Student: The target is tRNA 2-thiouridine synthesizing protein A from Anaerospora, possibly one domain of it: MEKKLDLRGLSCPIPLQEAKKALEQAATVLLAVDDQAARESIIRFANSQKYQVECITNNGSDFSLVIRK

The starting binder is this nanobody: QVQLVESGGGLVQPRGSLRLSCAASGFTSSLIFESWYRQAPGKEREMVSTIIPNGGYTNYSDSVKGRFTISRDNAKNTVYLHMNSLKPEDTAVYYCNATSRRGGPWGQGTQVTVSS

In silico complex, binder last:
Amino acid sequence: MEKKLDLRGLSCPIPLQEAKKALEQAATVLLAVDDQAARESIIRFANSQKYQVECITNNGSDFSLVIRK
Amino acid sequence: QVQLVESGGGLVQPRGSLRLSCAASGFTSSLIFESWYRQAPGKEREMVSTIIPNGGYTNYSDSVKGRFTISRDNAKNTVYLHMNSLKPEDTAVYYCNATSRRGGPWGQGTQVTVSS
Repeated sequence: MEKKLDLRGLSCPIPLQEAKKALEQAATVLLAVDDQAARESIIRFANSQKYQVECITNNGSDFSLVIRK
Repeated sequence: QVQLVESGGGLVQPRGSLRLSCAASGFTSSLIFESWYRQAPGKEREMVSTIIPNGGYTNYSDSVKGRFTISRDNAKNTVYLHMNSLKPEDTAVYYCNATSRRGGPWGQGTQVTVSS
């Protein structure tokens, strides 16, 4: 199943913590982020777990992360 | 604030086609994940399809994959659900939703009825 989270306006460590919780519950997780450190930490975490991650630029500093286990 | 209004529902024969629309108004620049859900009588609301504007991401539930197509007209802030090969089990109220931290706005729903 797919989970979607809007994490814009939040800074590390909260977006990473929420991403980890969502990935415990779903095989596909979509995350909206607008903090560069949060985006980088989530991507680094996904890579360390061998998950597939795509980063899509929405507008300026606003990104969508698509993570698949 | 964003408001969502669904339209395009109706009565259709099996194997027929229908296009639903979800028009967004208000502060639409904040929209990121937009989805169609449906709820049949006596059943839980279920995800049908999700789209990320400008990103090329789409996803579908297994029950509609290959029959339904989601698309978005970014200039009009409108999401479409193109439904083909409709079956009686597709009968439901269809809802549009946008994801936000506050649970996202929902439309009021549009009824789709597929009957013999």

How does it sit on the target?

Tutor: All the structures and binding changes here are computed predictions, not laboratory measurements. Numbering runs sequentially along each chain, without an antibody scheme.

The nanobody lies across the target's strands. In CDR1, F33 rests against target K4, L30, L31, A32 and S64, I32 meets target R8, A32 and N58, and the S30 backbone hydrogen-bonds to that R8. Binder S35 and Y37 hydrogen-bond to target K4.

In CDR2, T50, Y57 and N59 hydrogen-bond to target E2, with framework M47 alongside, while I52 and Y57 cover target L30. In CDR3, T99 lies against target K4, and R101 against target D6 and L10.

Student: With that as the parent sequence, what does the first trial, P53A+Y57W, do?

Tutor: It is favored by the calculation and becomes the parent sequence. Binder position 53 has no lasting contact before or after. W57 gives up the hydrogen bond to target E2, but extends its reach from L30 and V66 to T28 and I56. Broader nonpolar coverage may help, though neither substitution is tested alone.

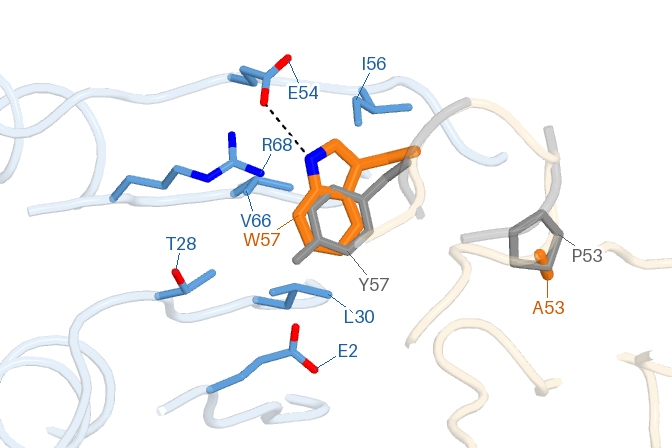
P53A+Y57W, with old side chains gray, new ones orange, and target residues including E2, T28, L30, I56 and V66 blue. These views use one predicted model apiece and draw its polar contacts as dashes; the text follows the consensus of the predictions, so the two can differ.

Student: What about T50P+T99Y?

Tutor: The predicted effect is strongly negative, and the nanobody cannot be placed reliably. In the parent sequence, T50 hydrogen-bonds to target E2 and T99 fits against target K4 and L5. Proline has no hydroxyl for that bond, and tyrosine may be too bulky.

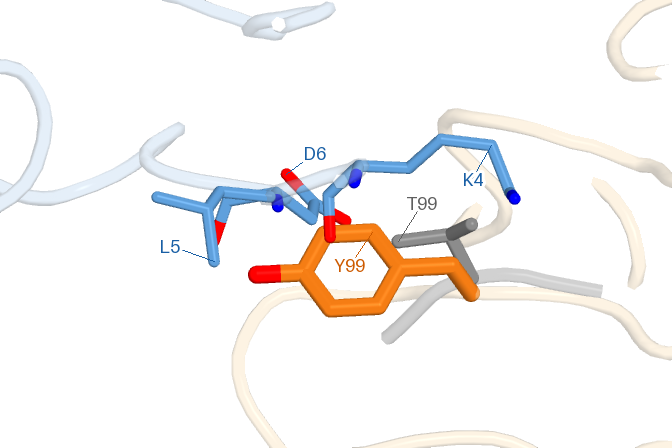
T99Y overlaid on the parent pose, with target K4, L5 and D6.

Student: And S30Y+R101T?

Tutor: That pair is disfavored. Y30 keeps the backbone hydrogen bond to target R8, which needs no particular side chain. T101 holds on to target D6, adding a backbone hydrogen bond, but loses L10 and the R8 backbone. Binder T99 also leaves target L5. Threonine's shorter reach may be the cost.

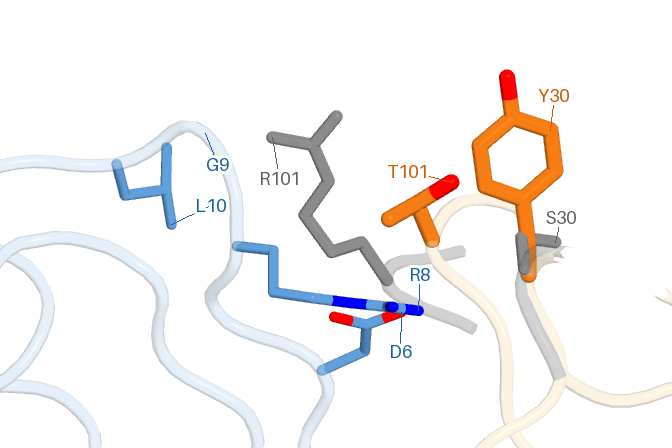
S30Y+R101T, with target D6, R8, G9 and L10.

Student: How does S35W+S100V+R101P fare?

Tutor: The calculation strongly disfavors it. W35 leans on target K4, but that lysine loses its hydrogen bonds from binder positions 35 and 37. V100, like serine, only grazes target D6. P101 keeps D6 and loses target L10 and R8. Despite new contacts from binder S30 and T50, crowding a charged lysine while removing its partners is plausibly expensive.

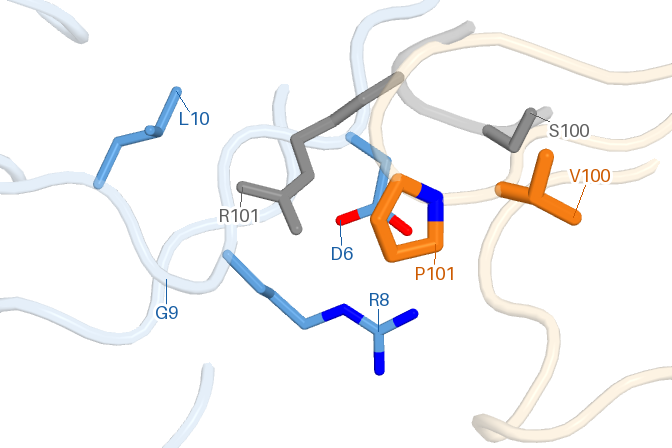
S100V+R101P, with target D6, R8, G9 and L10.

Student: What happens with I52Q+N97F+R101P?

Tutor: It is strongly disfavored, with no dependable binding pose. Binder I52 normally sits against target S64, and N97 skims target K4. Proline at 101 again removes the side chain reaching target L10 and may constrain CDR3, but any of the three could be responsible.

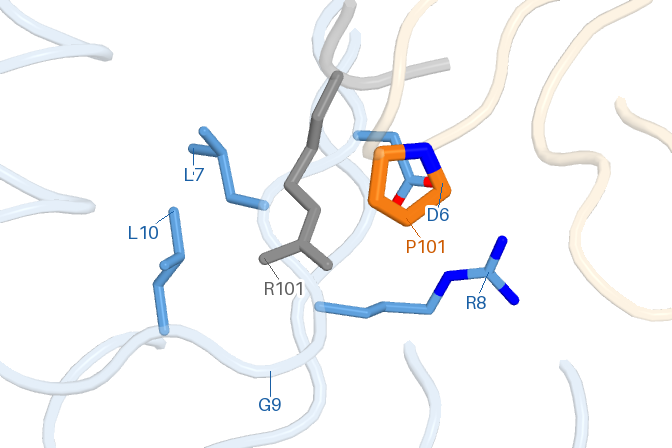
R101P overlaid on the parent pose, with target residues D6 through L10.

Student: And N54S+W57Y+S100F?

Tutor: The predicted effect is positive, and all three carry forward. In CDR2, S54 keeps the hydrogen bond to the target's T57 backbone and adds packing and a hydrogen bond with N58, perhaps because a short polar side chain fits closer. The restored Y57 gives up target T28 and I56 but regains E2. F100 only brushes target D6 and R8. Their separate contributions are unknown.

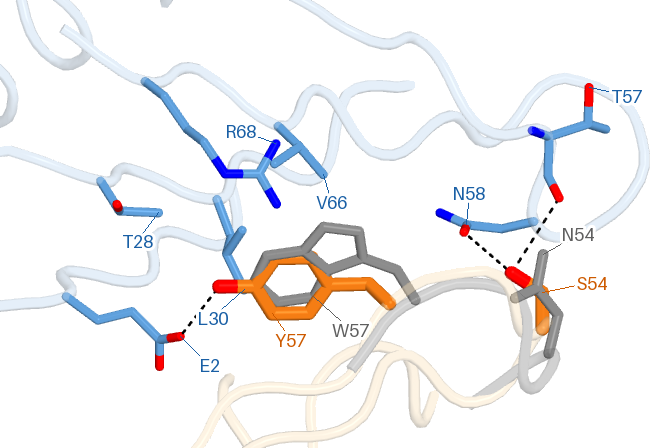
N54S+W57Y, with target residues including E2, L30, T57, N58 and V66.

Student: What does T99I+F100A do?

Tutor: It has a strongly negative predicted effect. In CDR3, I99 keeps target K4 but loses L5, and A100 loses the faint touch on target R8. Such modest contact changes do not fully explain so large a drop.

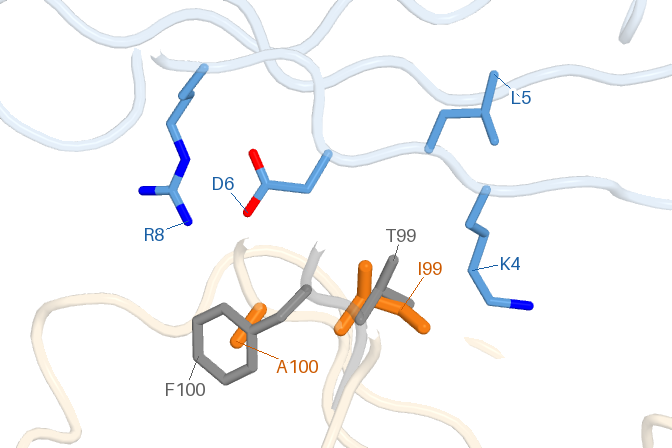
T99I+F100A, with target K4, L5, D6 and R8.

Student: How about S35D+N59S?

Tutor: The calculation disfavors it. D35 forms a salt bridge with target K4, and S59 still hydrogen-bonds to target E2. However, binder Y37 loses its bond to K4, F33 leaves target S64, and M47 leaves E2. The new charge pair may come at the expense of the surrounding fit.

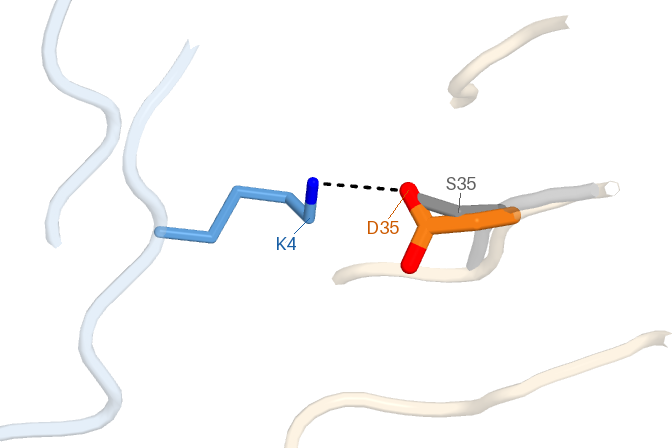
S35D, with target K4.

Student: What of G56F+Y57Q+N59S?

Tutor: This CDR2 trial is strongly disfavored and yields no trustworthy pose. Glutamine removes the ring lying over target L30 and V66. G56 hardly contacts target E54 and I56, but glycine may permit a loop shape that phenylalanine resists.

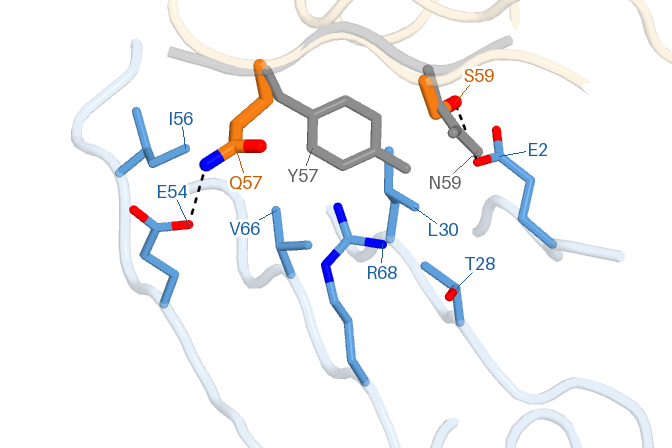
Y57Q+N59S, with target residues including E2, L30 and V66.

Student: And I32F+R101G?

Tutor: The predicted effect is strongly negative, and the placement becomes uncertain. Phenylalanine may crowd the spot where I32 meets target R8 and N58, while glycine leaves no side chain to lie along target D6 and L10.

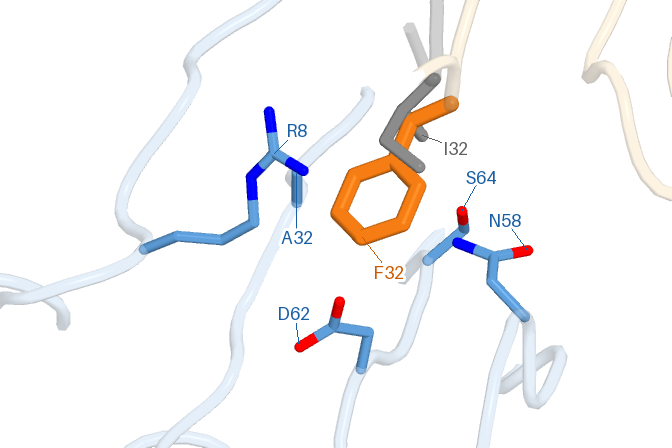
I32F, with target R8, A32, N58, D62 and S64.

Student: What comes of S29H+G55S?

Tutor: It is strongly disfavored by the calculation. H29 loses a glancing contact with target N59, and S55 skims target I56 as glycine does. The larger changes lie elsewhere: binder Y57 trades target E2 and L30 for a hydrogen bond to R68, and T50 stops packing against E2. Replacing the glycine may reshape CDR2 and shift its neighbors.

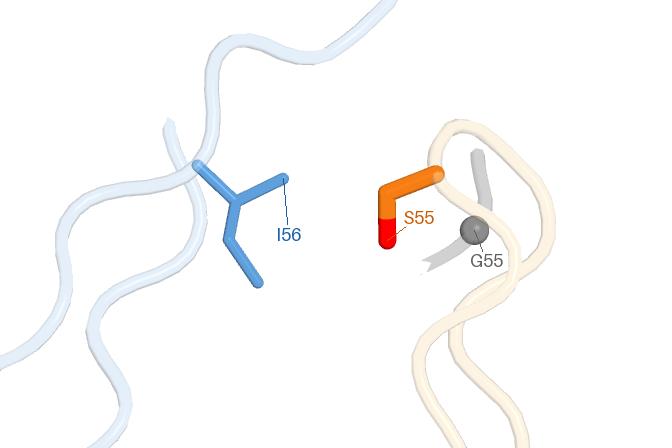
G55S, with target I56.

Student: How does Y57Q+R101W do?

Tutor: The calculation strongly disfavors it and settles on no reliable arrangement. Position 57 again loses the ring covering target L30 and V66. At 101, a rigid, neutral ring replaces a flexible, positive side chain beside the target's acidic D6. Either could matter.

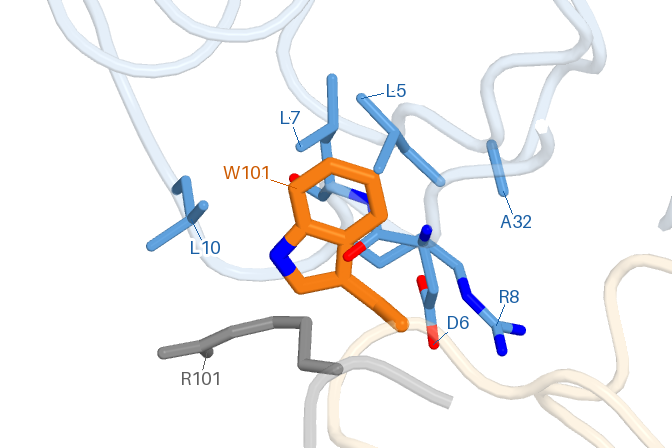
R101W overlaid on the parent pose, with target residues including D6, R8 and L10.

Student: And I32M+T50V+Y57P?

Tutor: Its predicted effect is strongly negative, with no credible pose to inspect. Valine and proline remove the hydroxyls that bond to target E2, which is a plausible cause. The part played by methionine, near target R8 and N58, cannot be separated out.

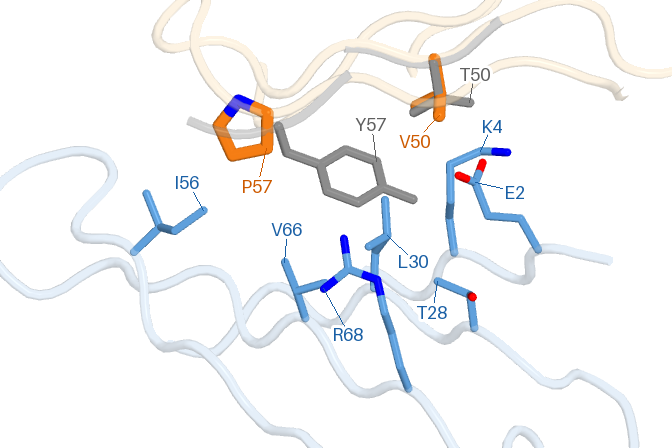
T50V+Y57P overlaid on the parent pose, with target residues including E2, K4, L30 and V66.

Student: What about I52Q+F100D?

Tutor: That trial is strongly disfavored. Q52 replaces packing against target S64 with hydrogen bonds to N58 and S64, but binder S54 loses its own bond to N58. Likewise, binder N97 gains a bond to target K4 as Y37 loses one. The new bonds may merely displace old ones, and D100 may be repelled by nearby target D6.

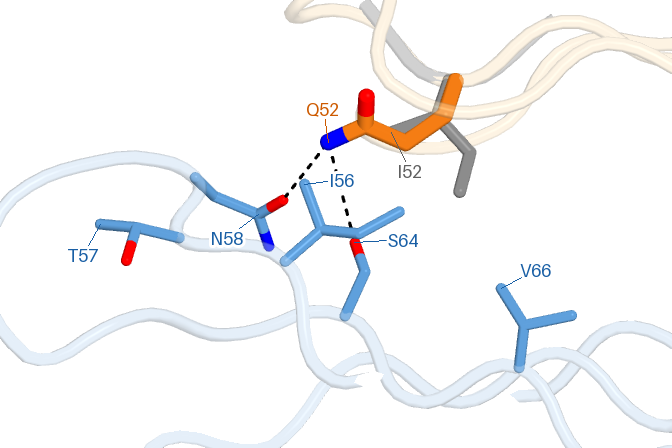
I52Q, with target I56, T57, N58, S64 and V66.

Student: What does F33Y+S35G+I52R give?

Tutor: A strongly negative predicted effect, and an unresolved pose. Tyrosine adds a hydroxyl to a ring nestled against target L30, L31 and A32. Glycine removes a hydrogen-bond partner of target K4, and arginine brings bulk and charge near target S64. Each could disturb the center of the interface.

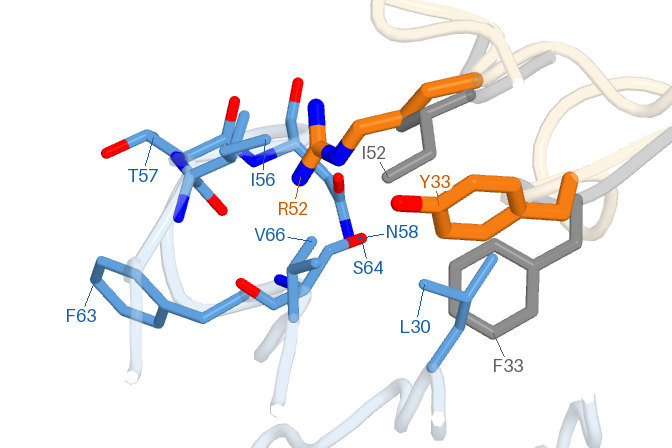
F33Y+I52R overlaid on the parent pose, with target residues including L30, N58 and S64.

Student: And S30G+I32V?

Tutor: It is favored by the calculation and becomes the parent sequence. G30 preserves the backbone hydrogen bond to target R8. V32 sits against target A32 and N58, where isoleucine meets R8 and N58. Smaller side chains may let CDR1 settle more snugly, though the credit belongs to the pair.

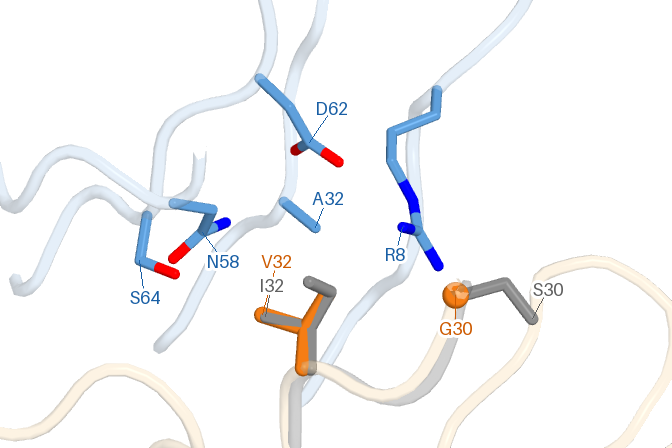
S30G+I32V, with target R8, A32, N58, D62 and S64.

Student: How does V32F+E34M+F100I fare?

Tutor: It is strongly disfavored. F32 adds target R8 and S64 to its contacts, while M34 and I100 make no persistent ones. Other contacts appear too, but binder F33 loses S64, and target E2 loses T50's packing and Y57's hydrogen bond. The larger ring may push the nanobody out of position.

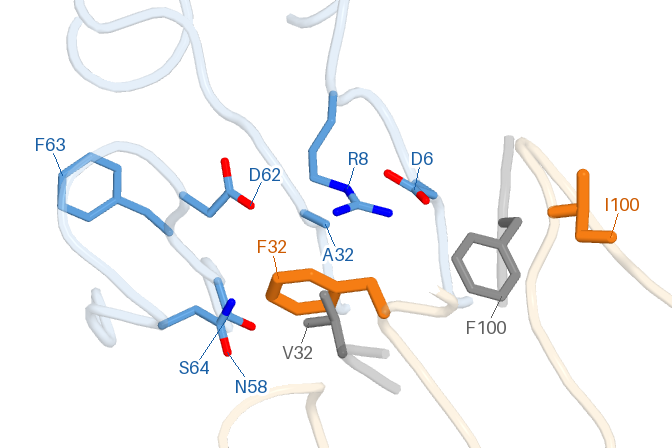
V32F+F100I, with target residues including D6, R8, A32, N58 and S64.

Student: What happens with I52T+S54N?

Tutor: The predicted effect is strongly negative. T52 leaves target S64 and only grazes I56, while N54 bonds to the target's T57 backbone instead of N58. In CDR3, T99 loses its packing against target K4 and L5, and R101 against D6, suggesting that the shift spreads across the interface.

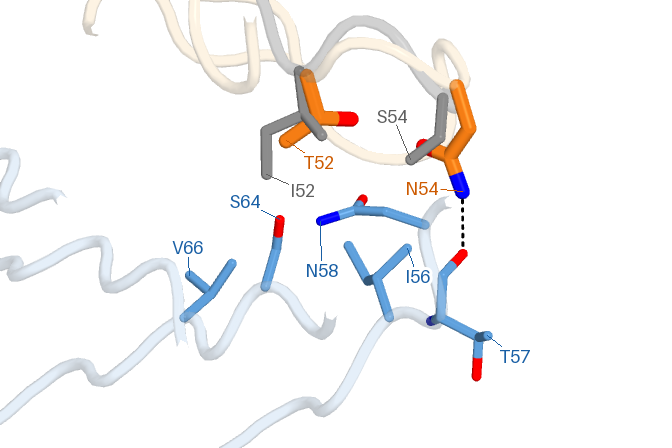
I52T+S54N, with target I56, T57, N58, S64 and V66.

Student: And F33Y+T99R?

Tutor: The calculation strongly disfavors it and finds no convincing pose. The added hydroxyl may not fit F33's close surroundings, and arginine would put a positive charge beside target K4. Neither explanation is tested separately.

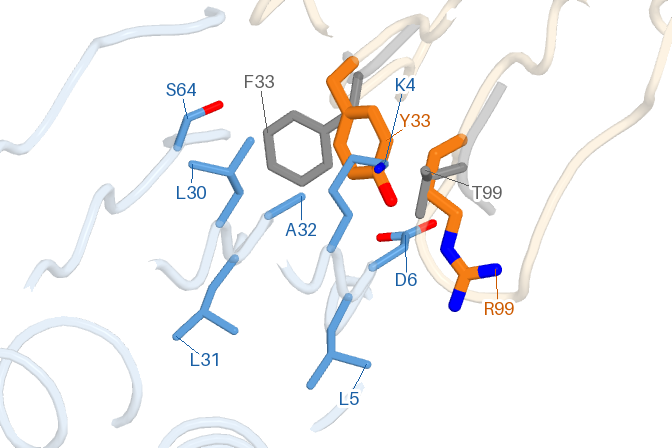
F33Y+T99R overlaid on the parent pose, with target residues including K4, L5, L30, A32 and S64.

Student: Which design comes out best overall?

Tutor: The one carrying S30G+I32V+P53A+N54S+S100F, which the calculation strongly favors over the start: QVQLVESGGGLVQPRGSLRLSCAASGFTSGLVFESWYRQAPGKEREMVSTIIASGGYTNYSDSVKGRFTISRDNAKNTVYLHMNSLKPEDTAVYYCNATFRRGGPWGQGTQVTVSS

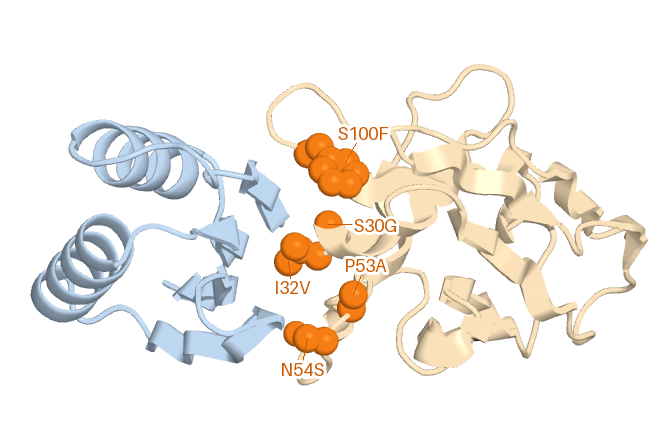
The final complex, with the target pale blue, the binder pale orange, and side chains that differ from the start as orange spheres.

Student: So what does this target want from a binder?

Tutor: The predictions favor aromatic cover over its strands and polar partners for its charged residues. Binder F33 and Y57 cover target L30 and its neighbors. Binder T50, Y57 and N59 hydrogen-bond to target E2, and the hydroxyls of S35 and Y37 serve target K4.

Around that center, they favor compact side chains: binder G30, whose backbone bonds to target R8, V32 against target A32, and S54 against target N58. They also keep nonpolar I52 by target S64, T99 by target K4 and L5, and long R101 along target D6, R8 and L10.

The predictions disfavor variants that add bulk at binder positions 32, 35 or 99, make 33 or 52 more polar, remove the ring at 57, or replace G55, G56 or R101. Every trial combines substitutions, so these preferences are inferences. Still, a new salt bridge or hydrogen bond tends not to pay off in the predictions when established contacts around target E2 and K4 give way.